The target is the phenyloxazoline synthase MbtB from Actinomycetes.

Target sequence: MDKSPNPTEQDLRETLAPLLGIDPAEIDPDANLVVLGLSSLEIMRLISRWRKSGVPAQFDALVAAPTLNGWIAHFAAVTGAPAVESGTGR

Starting nanobody sequence, numbered sequentially along the chain: EVQLVESGGGLVQPGGSLTLSCAASGFTFSIFLRAWYRQAPGKKRELVAGIYADGYTVYMDSVKGRFTISRDNAKNSVYLQMNSLRAEDTAVYYCAAINSDRPDNLYWGQGTLVTVSS

The predicted pose of the binder on its target:
């Protein structure tokens, strides 16, 4: 079984792009999302949605590594799932 | 009408304690994220502490170990216990109720002033 409750990189891009006002494809996976304009309120809301779906994301960890790659790694750590592959992986 | 009303602010000496309360009416916020924010003069409003419906809590680094957020869903209320207060904690404190499922569904109280001064 390679399915996971964790957001994929594409899921994150689609969620964050409207908040940042840029195209999902243009988010650099190592860019600092807070520097790009993501607010604490927006992060708190995202955590609430993720916790409801079974991903117990931690605020301190997300703000310590506020990048797509850092968040993907954090989701894997808190759910015990393998890291989610980008693109066409199954 | 939905209202959030903060209370418990005041003037306190450094090292002192205060308990802030936020009572909600007109709606039940048991499944909402609840939070305290603060705004000092000339500064942006910033997160102080949050408590999620599942009981998960968050704190800004400068208040960890000194402040404790809690909620009482039966009273539709959220609290902030503030200990070992410092001059830097002087601000207007606002409580919030935040619906993660509806981004525009955000409620703020009117604010309560906390002044920490000798």
């Amino acid at each position: 079984m390679d399915k996971s409750p964790n957001p994929t990189e594409q899921d994150l891009r689609e969620t964050l792009a409207p908040l940042l006002g840029i195209d999902p494809a243009e988010i650099d996976p190592d860019a600092n999302l807070v520097v790009l304009g993501l607010s604490s309120l927006e992060i708190m809301r995202l955590i609430s949605r993720w916790r409801k779906s079974g991903v117990p994301a931690q605020f301190d960890a997300l703000v310590a590594a506020p990048t797509l790659n850092g968040w993907i790694a954090h989701f894997a750590a808190v759910t015990g799932a393998p890291a989610v592959e980008s693109g066409t992986g199954r | 009408e939905v209202q959030l009303v903060e209370s418990g602010g005041g003037l306190v000496q450094p090292g002192g304690s205060l308990t802030l309360s936020c009572a909600a009416s007109g709606f039940t916020f048991s499944i909402f994220l609840r939070a305290w924010y603060r705004q000092a003069p000339g500064k942006k409003r910033e997160l102080v502490a949050g408590i999620y419906a599942d009981g998960y809590t968050v704190y800004m680094d400068s208040v960890k170990g000194r402040f404790t957020i809690s909620r009482d869903n039966a009273k539709n209320s959220v609290y902030l216990q503030m200990n070992s207060l410092r001059a830097e904690d002087t601000a207007v404190y606002y409580c919030a109720a935040i619906n993660s499922d509806r981004p525009d569904n955000l409620y703020w109280g009117q604010g309560t002033l906390v002044t920490v001064s000798s």

All structures and effects on binding described here are computed predictions, not laboratory measurements.

## Mutant 1: Y52->W

One would expect the Y52->W mutant to bind the target about as tightly as the starting design. Binder Y52, in CDR2, lies against target helix residues M44, I47, S48 and R51 and hydrogen bonds to the M44 backbone. Tryptophan covers the same residues and bonds to S48 instead, while binder V58 loses contact with target M44. The site appears to accept a larger ring without rewarding it, and tyrosine stays.

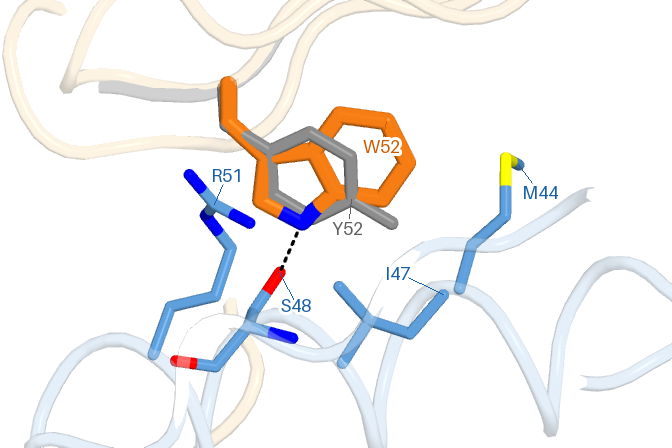
The Y52->W swap, with the old side chain in gray, the new one in orange and target M44, I47, S48 and R51 in blue. The close-ups each come from a single predicted structure, whose polar contacts are dashed; some don't hold up in repeat predictions, and the text doesn't count them.

## Mutant 2: S100->D and R102->N

Against the starting design, S100->D with R102->N likely wins on binding. In CDR3, binder S100 touches target S48 and R49 and hydrogen bonds to S48. Aspartate bonds to the R49 backbone instead and takes over the salt bridge to target K52 from binder D101. Binder I31 and N99 gain backbone hydrogen bonds to target K52 and R45, respectively.

Binder position 102 has no stable contact before or after. Both swaps, however, make the loop more negative beside a basic helix, so neither can take sole credit. Both are carried forward.

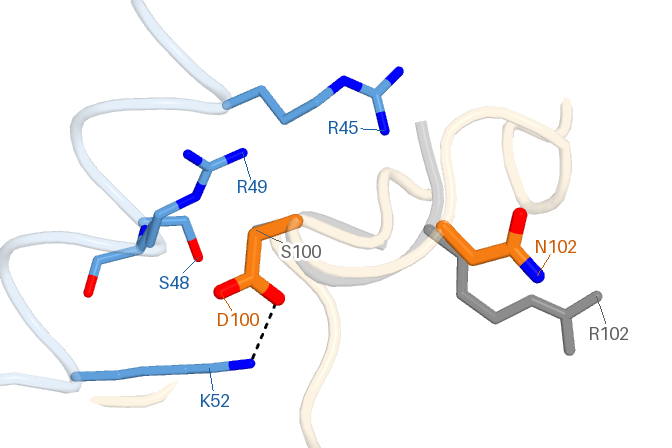
The S100->D and R102->N swaps with target R45, S48, R49 and K52.

## Mutant 3: Y52->K

Y52->K is likely a large setback relative to the best design so far. The mutant cannot be placed reliably on the target, so its contacts are unknown. Lysine presumably removes the ring that covers target M44 and I47 while bringing a positive charge near target R51. The swap is dropped.

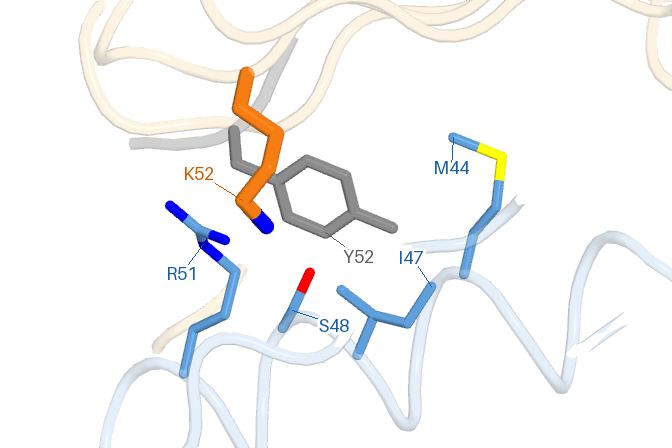
The Y52->K swap with target M44, I47, S48 and R51.

## Mutant 4: D100->F

One would expect the D100->F mutant to bind more weakly than the best design so far. Where aspartate engages target S48, R49 and K52, phenylalanine touches only S48. Binder D101 recovers the salt bridge to target K52, but the backbone hydrogen bonds of binder I31 and N99 disappear. A bulky ring may fit this polar stretch poorly, and aspartate is retained.

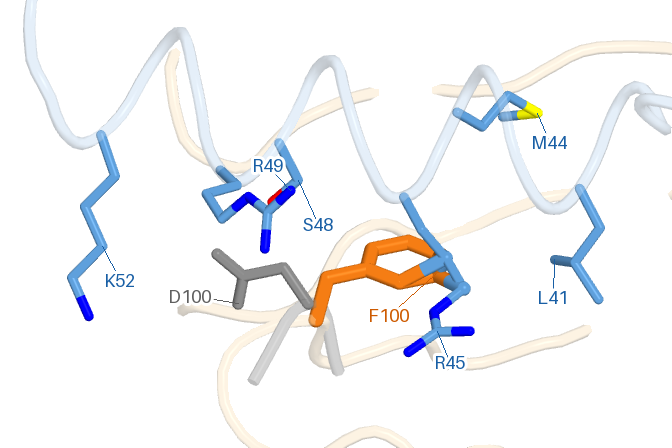
The D100->F swap with target L41, M44, R45, S48, R49 and K52.

## Mutant 5: Y52->K and Y56->R

Against the best design so far, Y52->K with Y56->R likely loses heavily on binding. Binder Y56, also in CDR2, normally rests on target R51 and Q58 and hydrogen bonds to the target F59 backbone. With both rings replaced by positive side chains, no dependable complex emerges. Y52->K is already very damaging alone, so the effect of Y56->R cannot be separated. Neither is kept.

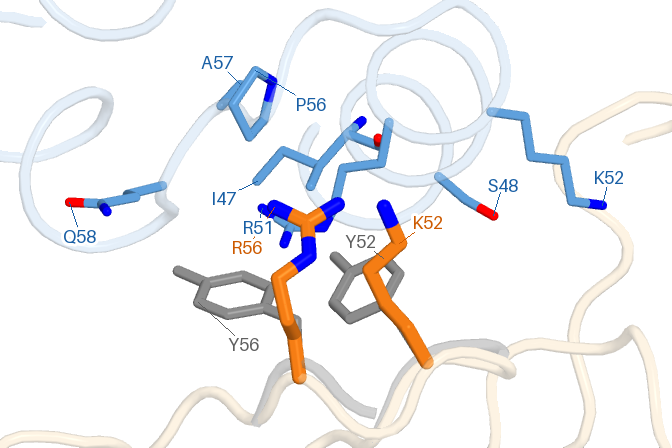
The Y52->K and Y56->R mutant laid onto the earlier design's pose, with target I47, S48, R51, K52, P56, A57 and Q58.

## Mutant 6: D100->Y

D100->Y is likely a setback. Tyrosine lies against target S48 and K52 but lacks aspartate's salt bridge to K52 and its hydrogen bond to the target R49 backbone. Binder I31 also loses its bond to target K52. As with phenylalanine, a ring seems a poor exchange for these polar contacts, and the swap is set aside.

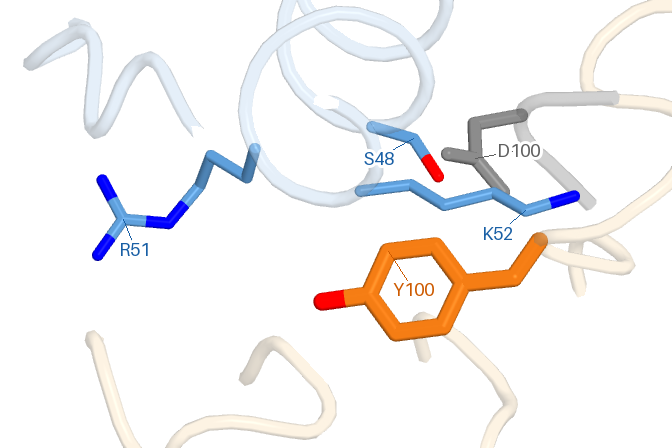
The D100->Y swap, with the old binder laid onto the new pose beside target S48, R51 and K52.

## Mutant 7: D54->Q and D100->I

One would expect the mutant carrying D54->Q and D100->I to bind far more weakly than the best design so far. Binder D54, in CDR2, forms a salt bridge with target R51, whereas glutamine finds no lasting partner. Binder Y52 and Y56 also lose their packing against target R51 and Q58, respectively. Isoleucine at binder position 100 touches only target S48, leaving target K52 to binder D101. Removing both acids probably weakens the charge match with the helix, although each swap's share is unresolved. Both are dropped.

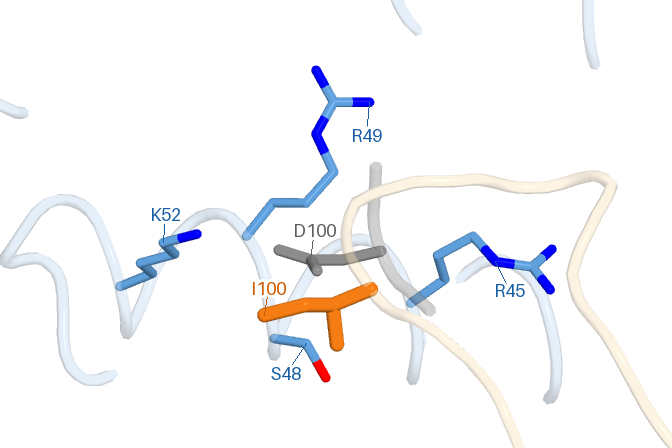
The D100->I swap with target R45, S48, R49 and K52.

## Mutant 8: D100->L

Against the best design so far, D100->L likely ties on binding. Leucine gives up aspartate's polar bonds and leans on target R45 and S48. Some other contacts lapse, including that of binder I31, but binder D101 pairs with target K52, binder Y56 bonds to target Q58, and binder L47 meets target S40. These gains may offset the losses. Aspartate stays, although its charge is evidently not indispensable.

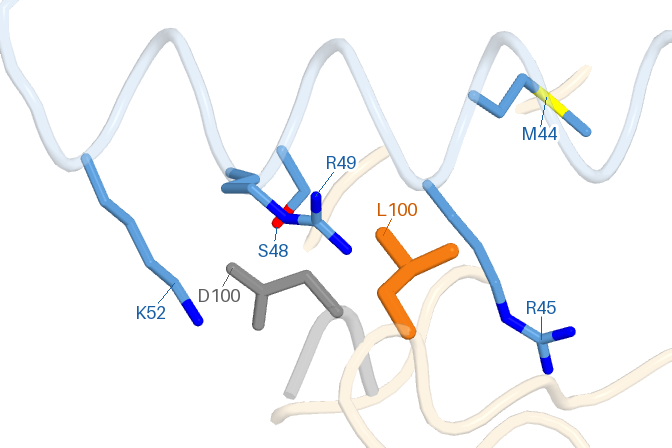
The D100->L swap with target M44, R45, S48, R49 and K52.

## Mutant 9: N99->E and P103->D

N99->E with P103->D is likely a wash. Glutamate preserves binder N99's backbone hydrogen bond to target R45, while aspartate loses binder P103's glancing contact with that arginine. Binder D100 gains a hydrogen bond to target S48. Neither new CDR3 acid forms a salt bridge, which may explain why the extra charge brings no benefit. The pair is not adopted.

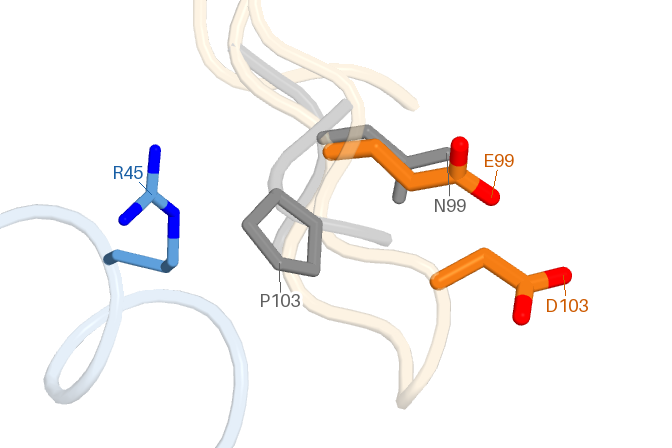
The N99->E and P103->D swaps with target R45.

## Mutant 10: Y56->F and D100->R

One would expect Y56->F with D100->R to give much weaker binding than the best design so far. No trustworthy bound arrangement is found. Phenylalanine lacks the hydroxyl that could bond to the target F59 backbone, and arginine would put a positive charge beside target R49 and K52. Repulsion is a plausible cause, but neither swap is tested alone, and both are discarded.

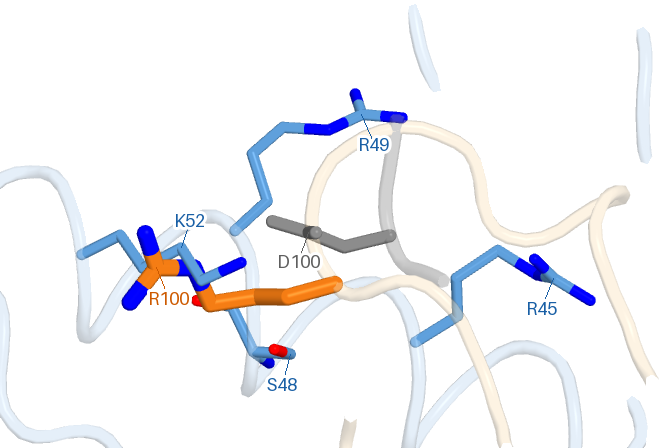
The D100->R swap, with the mutant laid onto the earlier design's pose beside target R45, S48, R49 and K52.

## Mutant 11: L33->P

Against the best design so far, L33->P likely wins on binding. Leucine at this CDR1 position contacts target M44, whereas proline sits against target S48. Binder A35 and I98 now reach M44, and binder Y37 meets target L41. Binder N99 loses its bond to target R45, and binder D100 its packing against target K52. The compact proline may let the helix settle closer to the surrounding side chains. The swap is carried forward.

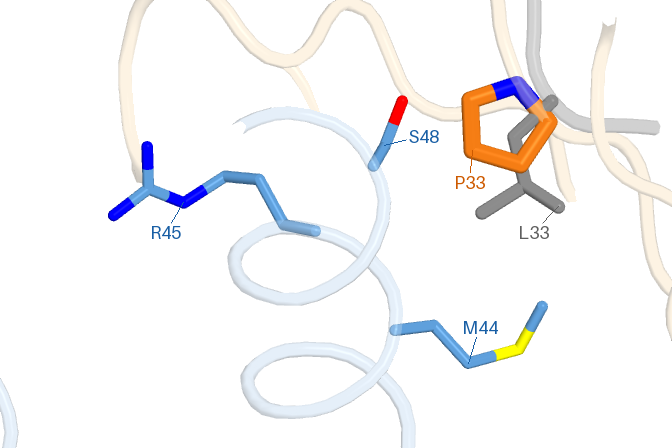
The L33->P swap with target M44, R45 and S48.

## Mutant 12: N102->D

N102->D is likely a wash. Binder N102 only grazes target R45, and aspartate makes no persistent contact. Once again, an added acid without a partner seems to contribute little, so asparagine remains.

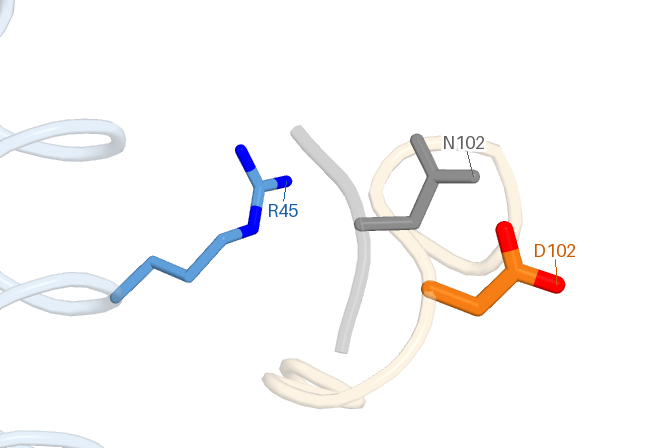
The N102->D swap with target R45.

## Mutant 13: P33->V

One would expect the P33->V mutant to bind more weakly than the best design so far. Proline rests on target S48, while valine merely brushes S48 and M44. Binder A35 loses target M44, and binder I31 and D100 lose backbone hydrogen bonds to target K52 and R45, respectively, although binder N99 regains its own. Since leucine also fares worse, proline's shape or rigidity probably matters more than hydrophobicity. Proline is retained.

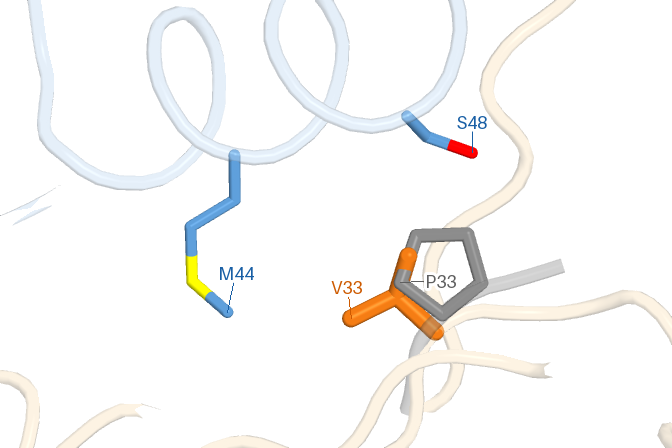
The P33->V swap with target M44 and S48.

## Mutant 14: Y56->G and V58->F

Against the best design so far, Y56->G with V58->F likely loses on binding. Glycine forfeits tyrosine's contacts with target Q58 and the F59 backbone and scarcely reaches target R51. Nearby in CDR2, phenylalanine keeps valine's contact with target F59 and adds target M44. Binder M60 also meets F59, but the hydrogen bonds from binder Y52 to target M44 and binder D100 to target R45 vanish. The added packing apparently fails to cover the losses, and neither swap is kept.

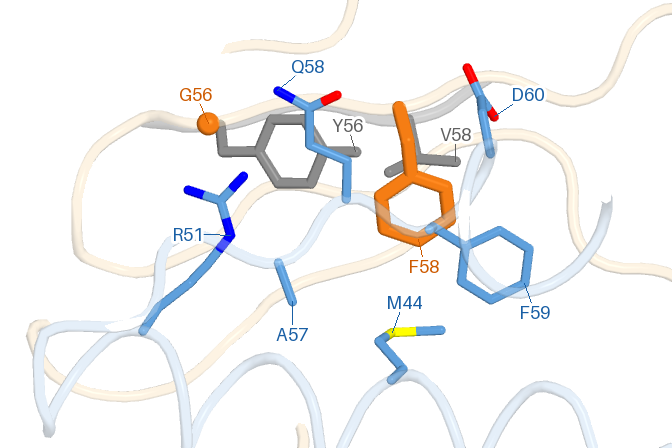
The Y56->G and V58->F swaps with target M44, R51, A57, Q58, F59 and D60.

## Mutant 15: D54->I

D54->I is likely a severe setback. Isoleucine cannot reproduce the salt bridge to target R51, and the mutant has no reliable position on the target. This single swap suggests that the charge pair is an anchor, consistent with the result for the mutant containing D54->Q. Aspartate stays.

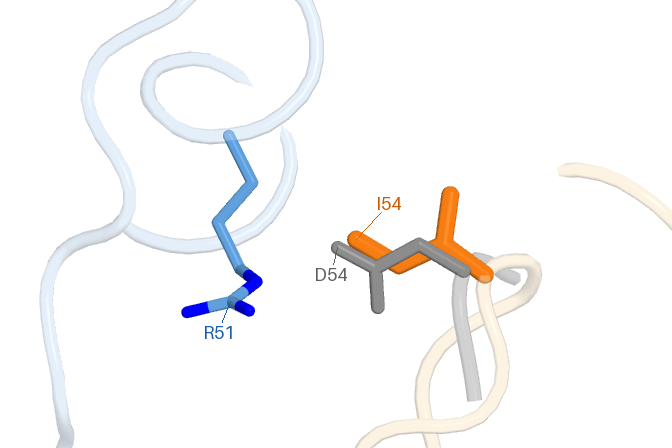
The D54->I mutant laid onto the earlier design's pose, with target R51.

## Mutant 16: Y52->F

One would expect the Y52->F mutant to bind more tightly than the best design so far. Phenylalanine remains against target M44, I47 and S48, giving up the hydrogen bond to the M44 backbone and the contact with target R51. No contact is gained that would explain the improvement, though a ring without a hydroxyl may be easier to bury on this largely nonpolar patch. The swap is kept.

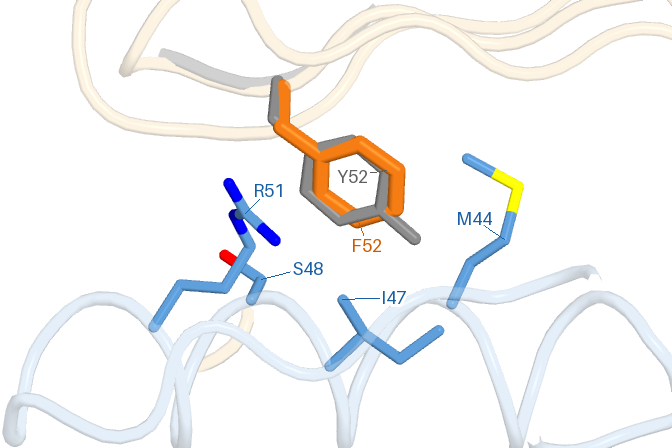
The Y52->F swap with target M44, I47, S48 and R51.

## The best design and what the target favors

Mutant 16 is the best design overall. It differs from the start by L33->P, Y52->F, S100->D and R102->N, and is predicted to bind far better, with a confidently modelled interface.

Final sequence: EVQLVESGGGLVQPGGSLTLSCAASGFTFSIFPRAWYRQAPGKKRELVAGIFADGYTVYMDSVKGRFTISRDNAKNSVYLQMNSLRAEDTAVYYCAAINDDNPDNLYWGQGTLVTVSS

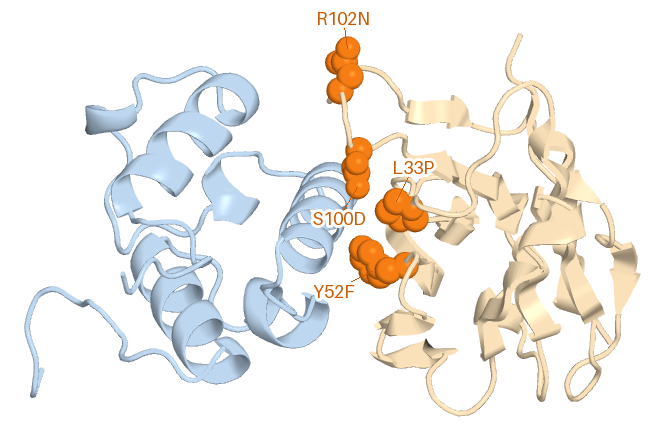
The whole final complex, with the target in pale blue, the binder in pale orange and the side chains that differ from the start as orange spheres.

The predictions favor a binder that covers the target's nonpolar L41, M44, I47 and F59. Binder position 52 does best with an aromatic ring, phenylalanine ahead of tyrosine or tryptophan, and position 33 with proline ahead of leucine or valine. Binder Y56 and V58 appear worth keeping, although they are varied only in combinations. Binder A35, Y37, L47, I98, L106 and W108 complete the modelled packing, and binder K64 pairs with target D60, but these positions are untested.

Along the target's basic helix, the predictions favor acids with a definite partner: binder D54 opposite target R51 and, less strictly, binder D100 opposite target K52, where leucine does about as well. Further acids at binder positions 99, 102 and 103 bring no evident gain. The binder changes to avoid are lysine at 52, loss of the acid at 54, aromatic rings at 100 and probably, on the evidence of paired swaps alone, glycine at 56 or arginine at 56 or 100.